User: How does an antibody grip a small protein whose surface mixes charged lysines, flexible loops and an exposed aromatic ring? The target is cold shock-like protein CspE from Priestia.

Target sequence: MSKHKGTVKSFNQSKGSGSITPEDGSKEVFVHSNAIDHEEYKNLSEGQKVEFEIQEGAKGPSAIKVHPVD

Starting antibody Fv: VH: EVQLQESGPSLVKPSQTLSLTCSVTGDSITNDHWSWIRKFPGNKLEYMGYITSDGDTRYHPSLKSRISITRDTSKNQYYLQLNSVTTEDTATYYCASLFDFVWGAGTTVTVSS VL: DIVLTQSPATLSVTPGDSVSLSCRASQSVNNFLHWYQQKSHESPRLLIKYASDLDSGIPSRFSGSGSGTDFTLSINSVETEDFGMYFCQQDAEFPMTFGGGTKLEIK

Here is the predicted structure of the unmutated complex.
């Protein structure tokens, strides 16, 4: 799967879900905390820069292997 | 905490449209994907489809010609329409949050003359 | 469609017995397999998510194991409140599907 970069648009920490705006301008992608690729970083913050892959699955396109970048 | 409640008629005549409402409290429907699931007599469960946080839909292929899922974000509600029902559509209908795994209480709909 | 086959269809036990419920998928669902309990006149309640992750508030006598195609829900020392229906559900591939259920009943 190709890697994507984007910015966290929103993340609800109590629910563990949010969305990412890809930097290539494509449609926003859903993210759940179980897709974050680091044990200590199971939450994301609005405005956080991230790298991720897009999985097409039963629940639609979603971000996987999500991790922060500088 | 997210809570879901189904509402609508309990009796629908064959060939009519079944229309149900799911009222969501405790979260905005723009924060998850939202499902309709039904349980037939005999305990068989069928996943009917969902509406995304952005309003896109995905439907079970066997229902695609007669199902519609819509929403009203200002009311924090989403809806099921199932056209041209038959007695085989008699079931308990549930709404559910897709990523939180939370289900409504269910509403039983009987399709009968 | 991925078919989930649950066995046995009915399991009659005495409180205090330990039991295992089987769910087999017609193709791999990796760990995207979830277990629900549904008692009479109640909505389904999530027990186990992602094959083995116990949901918050669920008693530790419940556990899940397996990956790929063969999955097991185990209940150590069944209590009277555990009687009811148990369903597995996959969300690896659309349409999402459920098993036919196992009824856990008092002997």
């Amino acid at each position: 799967m190709s890697k994507h970069k984007g910015t966290v648009k929103s993340f609800n920490q109590s629910k563990g879900s949010g969305s990412i705006t890809p930097e290539d301008g494509s449609k926003e992608v859903f993210v759940h905390s179980n897709a974050i690729d680091h044990e200590e970083y199971k939450n994301l913050s609005e405005g956080q820069k991230v790298e991720f892959e897009i999985q097409e699955g039963a629940k639609g396109p979603s971000a996987i292997k999500v991790h922060p970048v500088d | 905490e997210v809570q879901l409640q189904e509402s609508g008629p309990s009796l629908v005549k064959p060939s009519q449209t079944l229309s149900l409402t799911c009222s969501v409290t405790g979260d905005s429907i723009t924060n998850d994907h939202w499902s309709w699931i039904r349980k037939f007599p005999g305990n068989k469960l069928e996943y009917m489809g969902y509406i995304t946080s952005d309003g896109d839909t995905r439907y079970h292929p066997s229902l695609k010609s007669r199902i519609s899922i819509t929403r009203d974000t200002s009311k924090n509600q989403y809806y099921l329409q199932l056209n041209s029902v038959t007695t085989e559509d008699t079931a308990t209908y549930y709404c559910a949050s897709l990523f939180d795994f939370v289900w409504g209480a269910g509403t039983t709909v009987t399709v009968s003359s | 469609d991925i078919v989930l086959t649950q066995s046995p269809a009915t399991l009659s036990v005495t409180p205090g017995d330990s039991v295992s419920l089987s769910c087999r998928a017609s193709q791999s669902v990796n760990n995207f397999l979830h277990w629900y309990q549904q008692k009479s006149h109640e909505s389904p309640r999530l027990l186990i998510k992602y094959a083995s992750d116990l949901d918050s508030g669920i008693p530790s006598r419940f556990s899940g194991s397996g990956s790929g195609t063969d999955f097991t829900l185990s209940i150590n020392s069944v209590e009277t409140e555990d009687f009811g229906m148990y369903f597995c559900q996959q969300d690896a591939e659309f349409p999402m599907t459920f098993g036919g259920g196992t009824k856990l009943e008092i002997k």

Advisor: It has to replace the water around polar groups with suitable partners while fitting against the nonpolar patches. All structures and binding effects here are computed and would need experimental confirmation. Numbering is sequential along each chain. Each candidate is compared with the parent sequence, the best design so far.

User: Heavy-chain Ser53 and light-chain Asp53 make no steady target contact. Does heavy-chain p.Ser53Phe + light-chain p.Asp53Glu improve complementarity?

Advisor: Yes, predicted binding improves, and this becomes the parent sequence. Phe53 rests against target Ser19 and Phe30, while Glu53 stays out of contact. Covering the target's exposed ring plausibly helps.

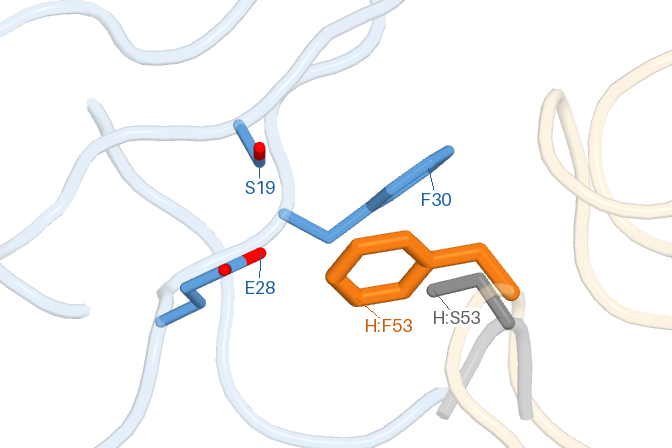
Heavy-chain p.Ser53Phe near target Ser19, Glu28 and Phe30, with the old side chain gray, the new orange and the target blue. Throughout, dashed lines are the polar contacts of just the one model drawn; the text follows the consensus of the predictions, so the two can differ.

User: Heavy-chain His33 contacts target Phe30, and light-chain Phe94 contacts target Ala58. Would heavy-chain p.His33Val + light-chain p.Phe94Leu hurt?

Advisor: Yes, it's predicted to hurt, so the parent stays. Leu94 still meets Ala58, but Val33 only grazes target Lys59. The binder shifts, and heavy-chain Asp56 loses its salt bridge to target Lys27. The rings may help seat the antibody.

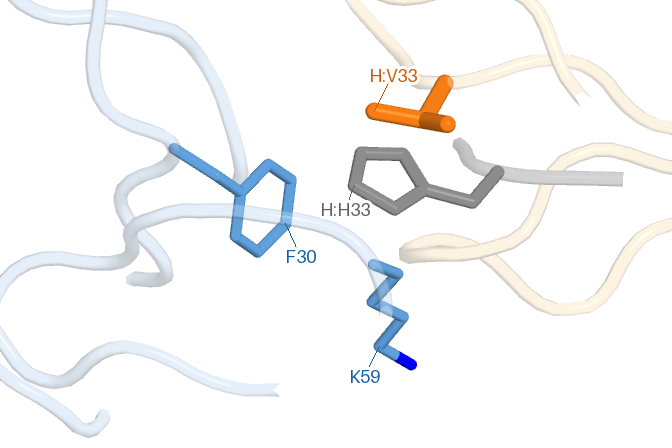
Heavy-chain p.His33Val near target Phe30 and Lys59.

User: Heavy-chain Phe53 covers target Ser19 and Phe30; light-chain Phe32 has no steady contact. Identify the impact of heavy-chain p.Phe53Leu + light-chain p.Phe32Ala.

Advisor: Predicted binding strength increases, and both mutations carry forward. Leu53 lies against target Glu28, Val29 and Phe30, while Ala32 makes no contact. Heavy-chain Asp27 and Asn31 gain hydrogen bonds to target Asn12 and Ser10, respectively. That closer fit may explain the gain, though neither mutation is isolated.

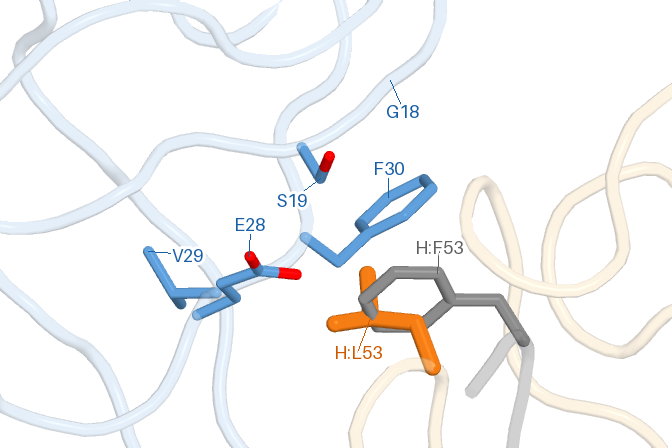
Heavy-chain p.Phe53Leu near target Glu28, Val29 and Phe30.

User: Heavy-chain Phe99 touches target Phe30 and Lys59, and light-chain Phe94 touches target Ala58. With heavy-chain p.Phe99Ile + light-chain p.Phe94Ser, would the binder hold more firmly?

Advisor: No, far less firmly in the model, so the parent stands. Ile99 keeps the same neighbors, but Ser94 hardly reaches Ala58. The binder moves, and heavy-chain Asp27 loses its bond to target Asn12. Smaller side chains probably support these loops less well.

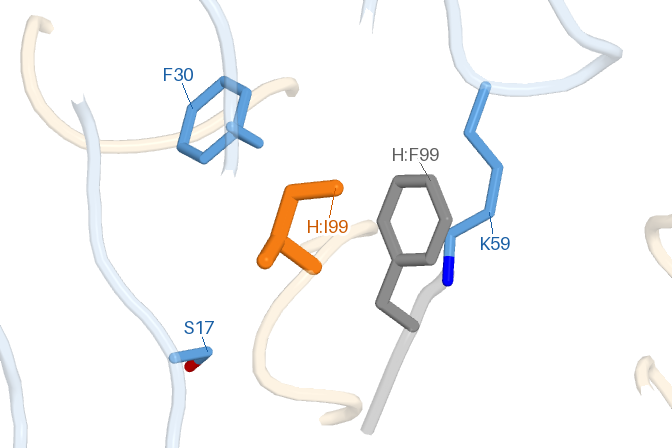
Heavy-chain p.Phe99Ile near target Phe30 and Lys59.

User: Heavy-chain Leu53 meets target Glu28, Val29 and Phe30; light-chain Met96 meets target Lys59. Does heavy-chain p.Leu53Phe + light-chain p.Met96Leu improve the fit?

Advisor: No, predicted binding is about the same, and the parent stays. Phe53 contacts target Ser19, Glu28 and Phe30, while Leu96 brushes target Ala58. Either hydrophobic residue seems acceptable at position 53.

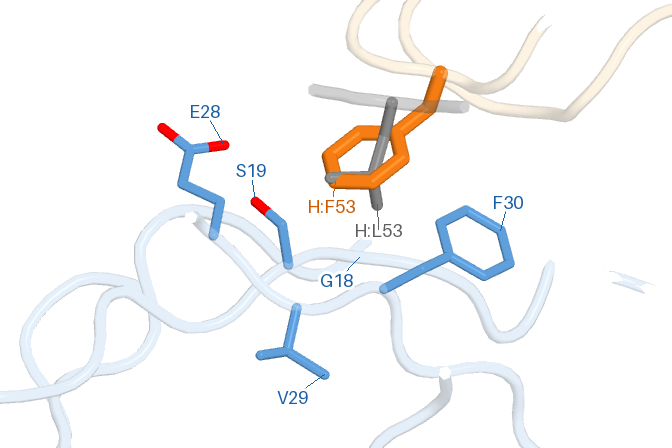
Heavy-chain p.Leu53Phe near target Ser19, Glu28, Val29 and Phe30.

User: Heavy-chain Asp54 touches target Lys27, close to the like-charged Glu28, and heavy-chain Leu98 touches target Lys59. Would heavy-chain p.Asp54Ser + p.Leu98Arg hurt?

Advisor: Yes, predicted binding is much worse, and neither is kept. Both new residues still touch those lysines. Removing an acid near one lysine and adding a positive charge beside another probably outweighs any relief near Glu28.

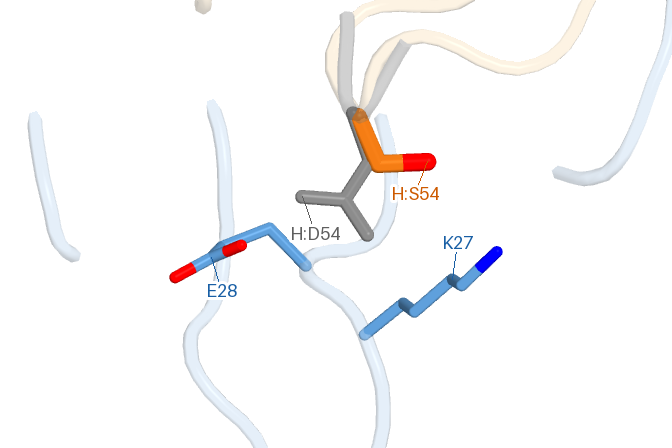
Heavy-chain p.Asp54Ser near target Lys27 and Glu28.

User: Heavy-chain Leu53 still sits on target Glu28 through Phe30, and light-chain Ser52 has no steady contact. What is the impact of heavy-chain p.Leu53Phe + light-chain p.Ser52Asp?

Advisor: Predicted binding strength is essentially unaffected, so the parent remains. Phe53 again reaches target Ser19, and Asp52 touches nothing steadily. Heavy-chain Asn31 trades its hydrogen bond to target Ser10 for one to Ser17, suggesting that gains and losses balance.

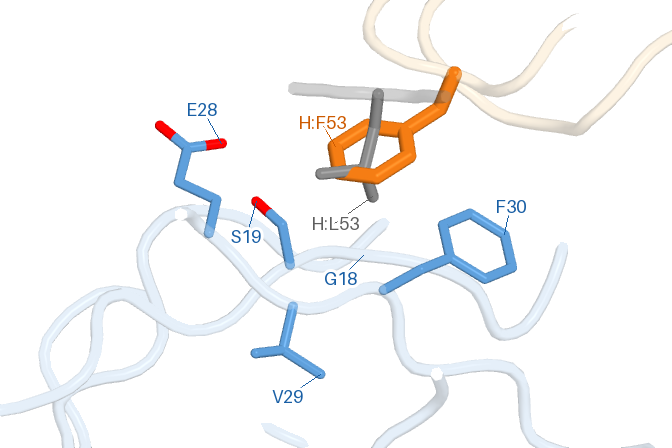
Heavy-chain p.Leu53Phe beside target Ser19, Glu28, Val29 and Phe30.

User: Heavy-chain Asp27 hydrogen-bonds to target Asn12 and salt-bridges to Lys15; light-chain Phe94 rests on target Ala58. Would heavy-chain p.Asp27Tyr + light-chain p.Phe94Gly hold more firmly?

Advisor: No, the predicted hold is far weaker, and both are dropped. Tyr27 touches Asn12 and bonds to target Ser17, but Lys15 loses its salt bridges to position 27 and heavy-chain Asp32. Gly94 scarcely meets Ala58. Lost charge pairing and lost packing could both contribute.

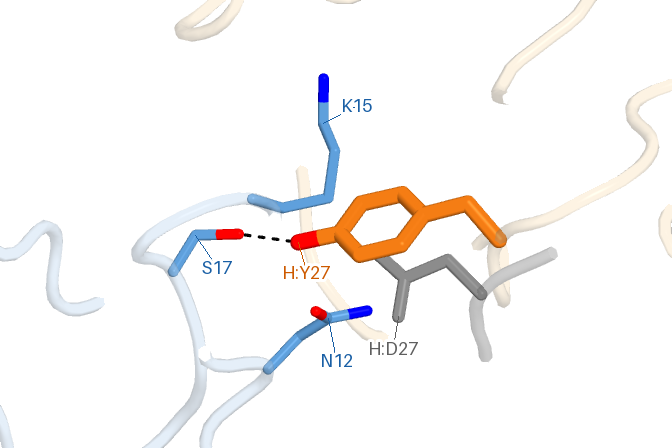
Heavy-chain p.Asp27Tyr near target Asn12, Lys15 and Ser17.

User: Light-chain Glu93 grazes target Ala58, and light-chain Met96 contacts target Lys59. Does light-chain p.Glu93Ser + p.Met96Leu improve complementarity?

Advisor: Yes, predicted binding improves, giving a new parent sequence. Both new residues only brush Ala58, and heavy-chain Arg58 loses a hydrogen bond to that residue's backbone. The contacts don't explain the gain.

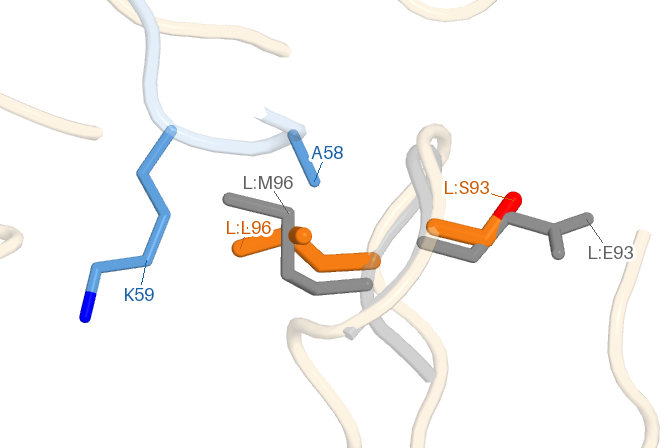
Light-chain p.Glu93Ser + p.Met96Leu near target Ala58 and Lys59.

User: Heavy-chain Leu53 contacts target Glu28 through Phe30, and heavy-chain Arg58 bonds to the backbone of target Gly57. Would heavy-chain p.Leu53Phe + p.Arg58Val hurt?

Advisor: Yes, it's expected to hurt, so the parent stays. Phe53 keeps those contacts and adds target Ser19, while Val58 loses touch. Since earlier candidates tolerate Phe53, suspicion falls on the shorter residue at 58.

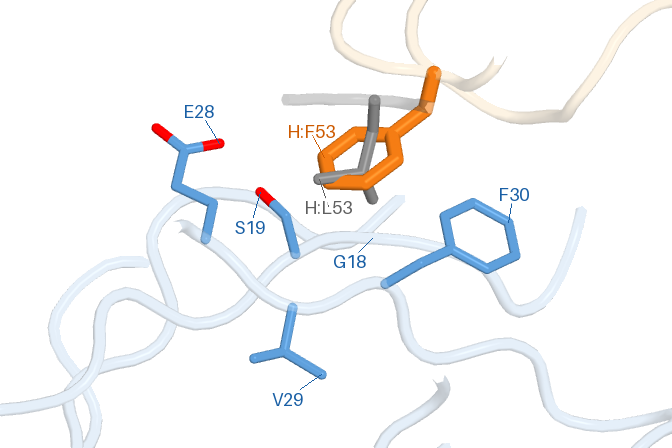
Heavy-chain p.Leu53Phe alongside target Ser19, Glu28, Val29 and Phe30.

User: Heavy-chain Gly26 has no steady contact, and light-chain Leu96 brushes target Ala58. Identify the impact of heavy-chain p.Gly26Val + light-chain p.Leu96Val.

Advisor: Predicted binding strength falls sharply, and neither is kept. Val26 grazes target Asn12, and Val96 loses contact. Such small differences explain little, though valine may restrict a backbone shape that glycine allows.

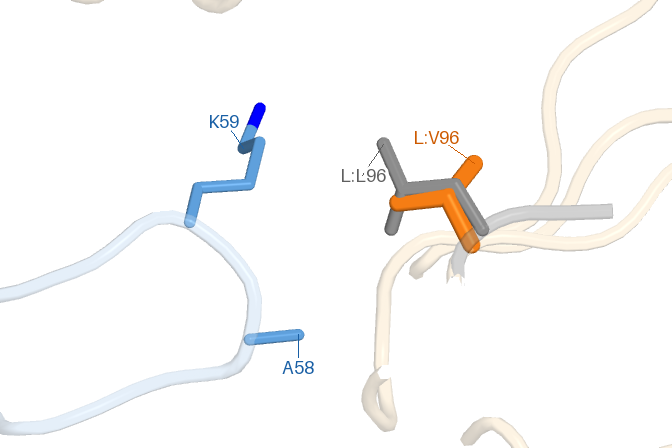
Light-chain p.Leu96Val near target Ala58 and Lys59.

User: Heavy-chain Tyr50 lies against target Lys59 and Gly60, bonding to the backbone of Ala58 and Gly60. Heavy-chain Phe99 contacts target Phe30 and Lys59. Would heavy-chain p.Tyr50Asn + p.Phe99Leu grip more firmly?

Advisor: No, it's predicted to be far weaker, and the parent stands. No reliable bound arrangement emerges, so new contacts can't be assigned. Losing both rings plausibly removes the support around Lys59.

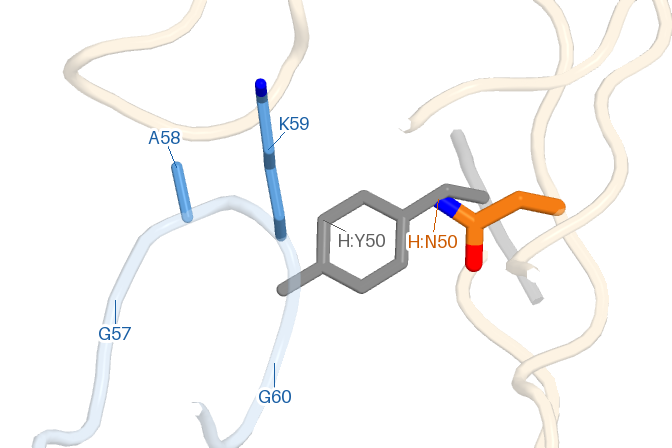
Heavy-chain p.Tyr50Asn near target Gly57, Ala58, Lys59 and Gly60.

User: Heavy-chain Leu98 contacts target Lys59, which light-chain Tyr50 only grazes. Does heavy-chain p.Leu98Thr + light-chain p.Tyr50Leu improve the fit?

Advisor: Yes, predicted binding improves, and this becomes the parent sequence. Thr98 keeps the Lys59 contact, Leu50 makes none, and light-chain Leu96 now meets the lysine. Heavy-chain Gly26 gains a backbone bond to target Asn12, although heavy-chain Tyr50 and Arg58 lose bonds to target Ala58 and Gly57. Smaller, uncharged neighbors may let Lys59 settle better.

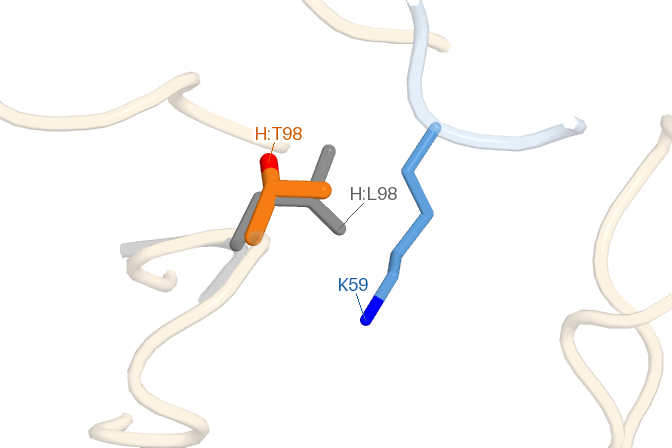
Heavy-chain p.Leu98Thr near target Lys59.

User: Heavy-chain Leu53 covers target Ser19 and Glu28 through Phe30; light-chain Asp91 salt-bridges to target Lys59. Would heavy-chain p.Leu53Ser + light-chain p.Asp91Glu hurt?

Advisor: Yes, heavily in the prediction, so both are dropped. Glu91 preserves the salt bridge, but Ser53 only skims Phe30. Lost hydrophobic cover is the likelier cause, though the longer acid may also fit poorly.

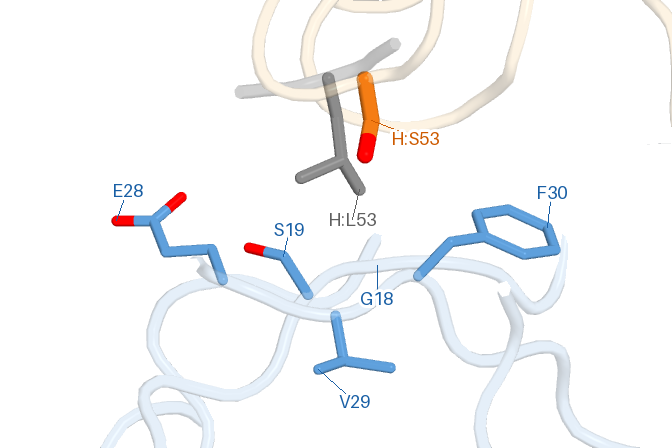
Heavy-chain p.Leu53Ser near target Ser19, Glu28, Val29 and Phe30.

User: Heavy-chain Asn31 bonds to target Ser10 and touches Gly18; heavy-chain Phe101 grazes target Lys59. What is the impact of heavy-chain p.Asn31Gly + p.Phe101Leu?

Advisor: Predicted binding strength barely changes, and the parent remains. Gly31 makes only glancing contacts around Gly18, and Leu101 makes none. The Ser10 bond appears dispensable.

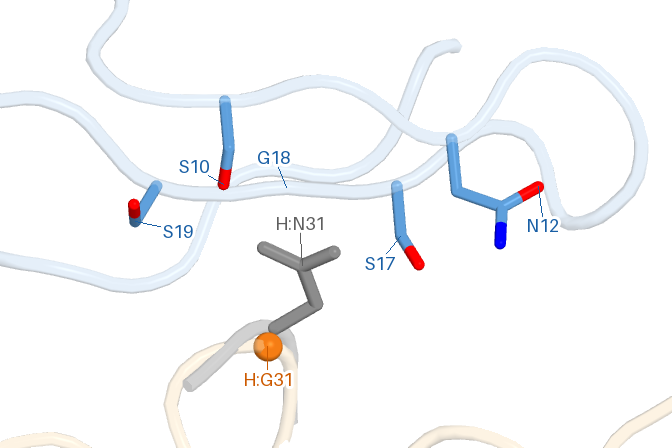
Heavy-chain p.Asn31Gly near target Ser10, Ser17 and Gly18.

User: Heavy-chain Asn31 meets target Ser10 and Gly18, while heavy-chain Tyr50 touches target Lys59 and bonds to the Gly60 backbone. Would heavy-chain p.Asn31Leu + p.Tyr50Glu hold more firmly?

Advisor: No, far less firmly by prediction, so the parent stays. Again the model finds no dependable placement. Both candidates lacking heavy-chain Tyr50 share this result, suggesting that its ring matters, but each carries another mutation.

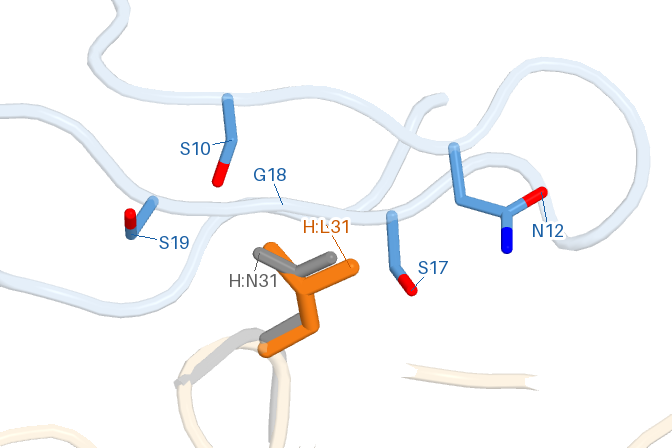
Heavy-chain p.Asn31Leu near target Ser10, Ser17 and Gly18.

User: Heavy-chain Asn31 bonds to target Ser10, and heavy-chain Asp56 salt-bridges to target Lys27. Does heavy-chain p.Asn31Lys + p.Asp56Ala improve complementarity?

Advisor: No, predicted binding worsens greatly, and neither is kept. Lys31 makes only faint contacts, Ala56 makes none, and heavy-chain Asp27 no longer nestles against target Asn12 and Lys15. Losing a salt bridge while adding positive charge probably suits this lysine-rich face poorly.

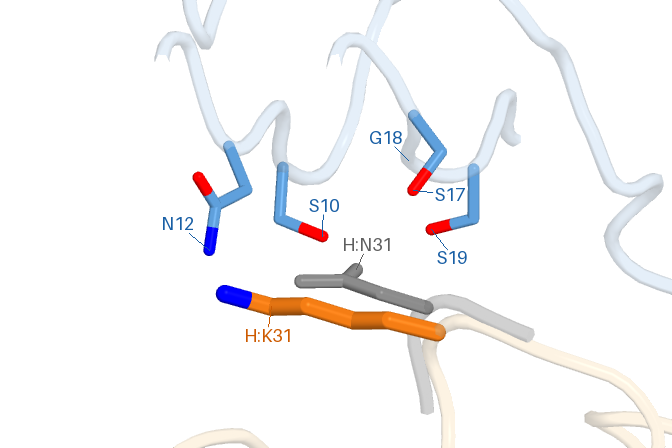
Heavy-chain p.Asn31Lys near target Ser10, Ser17 and Gly18.

User: Heavy-chain Asp27 engages target Asn12 and Lys15; heavy-chain Leu53 covers target Ser19 and Glu28 through Phe30. Would heavy-chain p.Asp27Asn + p.Leu53Pro hurt?

Advisor: Yes, it's predicted to hurt, so the parent stands. Asn27 keeps the Asn12 hydrogen bond, but neither it nor heavy-chain Asp32 salt-bridges to Lys15. Pro53 merely brushes Glu28. Both the missing charge and the reduced packing probably cost something.

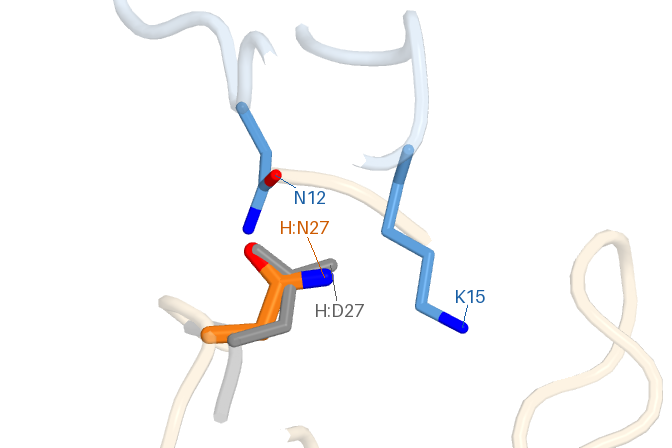
Heavy-chain p.Asp27Asn near target Asn12 and Lys15.

User: Which design is best overall?

Advisor: The current parent sequence, whose predicted binding is far better than the start's, with a confidently modelled interface. It carries heavy-chain p.Ser53Leu + p.Leu98Thr and light-chain p.Phe32Ala + p.Tyr50Leu + p.Asp53Glu + p.Glu93Ser + p.Met96Leu.

Final sequence: VH: EVQLQESGPSLVKPSQTLSLTCSVTGDSITNDHWSWIRKFPGNKLEYMGYITLDGDTRYHPSLKSRISITRDTSKNQYYLQLNSVTTEDTATYYCASTFDFVWGAGTTVTVSS VL: DIVLTQSPATLSVTPGDSVSLSCRASQSVNNALHWYQQKSHESPRLLIKLASELDSGIPSRFSGSGSGTDFTLSINSVETEDFGMYFCQQDASFPLTFGGGTKLEIK

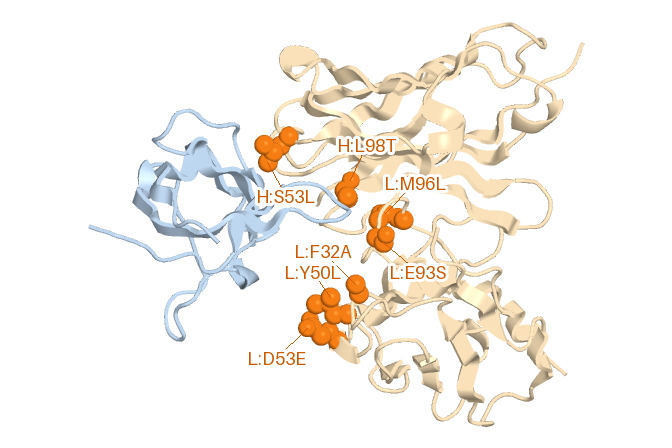
The final complex, with the target pale blue, the binder pale orange and side chains that differ from the start as orange spheres.

User: What does this target want from a binder?

Advisor: The predictions favor acids facing its lysines: heavy-chain Asp27 and Asp32 at target Lys15, heavy-chain Asp56 at Lys27, and light-chain Asp91 at Lys59. They favor leucine or phenylalanine at heavy-chain 53, covering target Phe30. Around the target's Ala58 to Gly60 loop, they favor the rings of heavy-chain Tyr50 and Phe99 and light-chain Phe94, alongside uncharged heavy-chain Thr98 and light-chain Leu96.

Because mutations come in pairs, individual credit remains an inference. Still, the predictions argue against removing those acids or rings, putting serine or proline at heavy-chain 53, or adding positive charge near the target's lysines.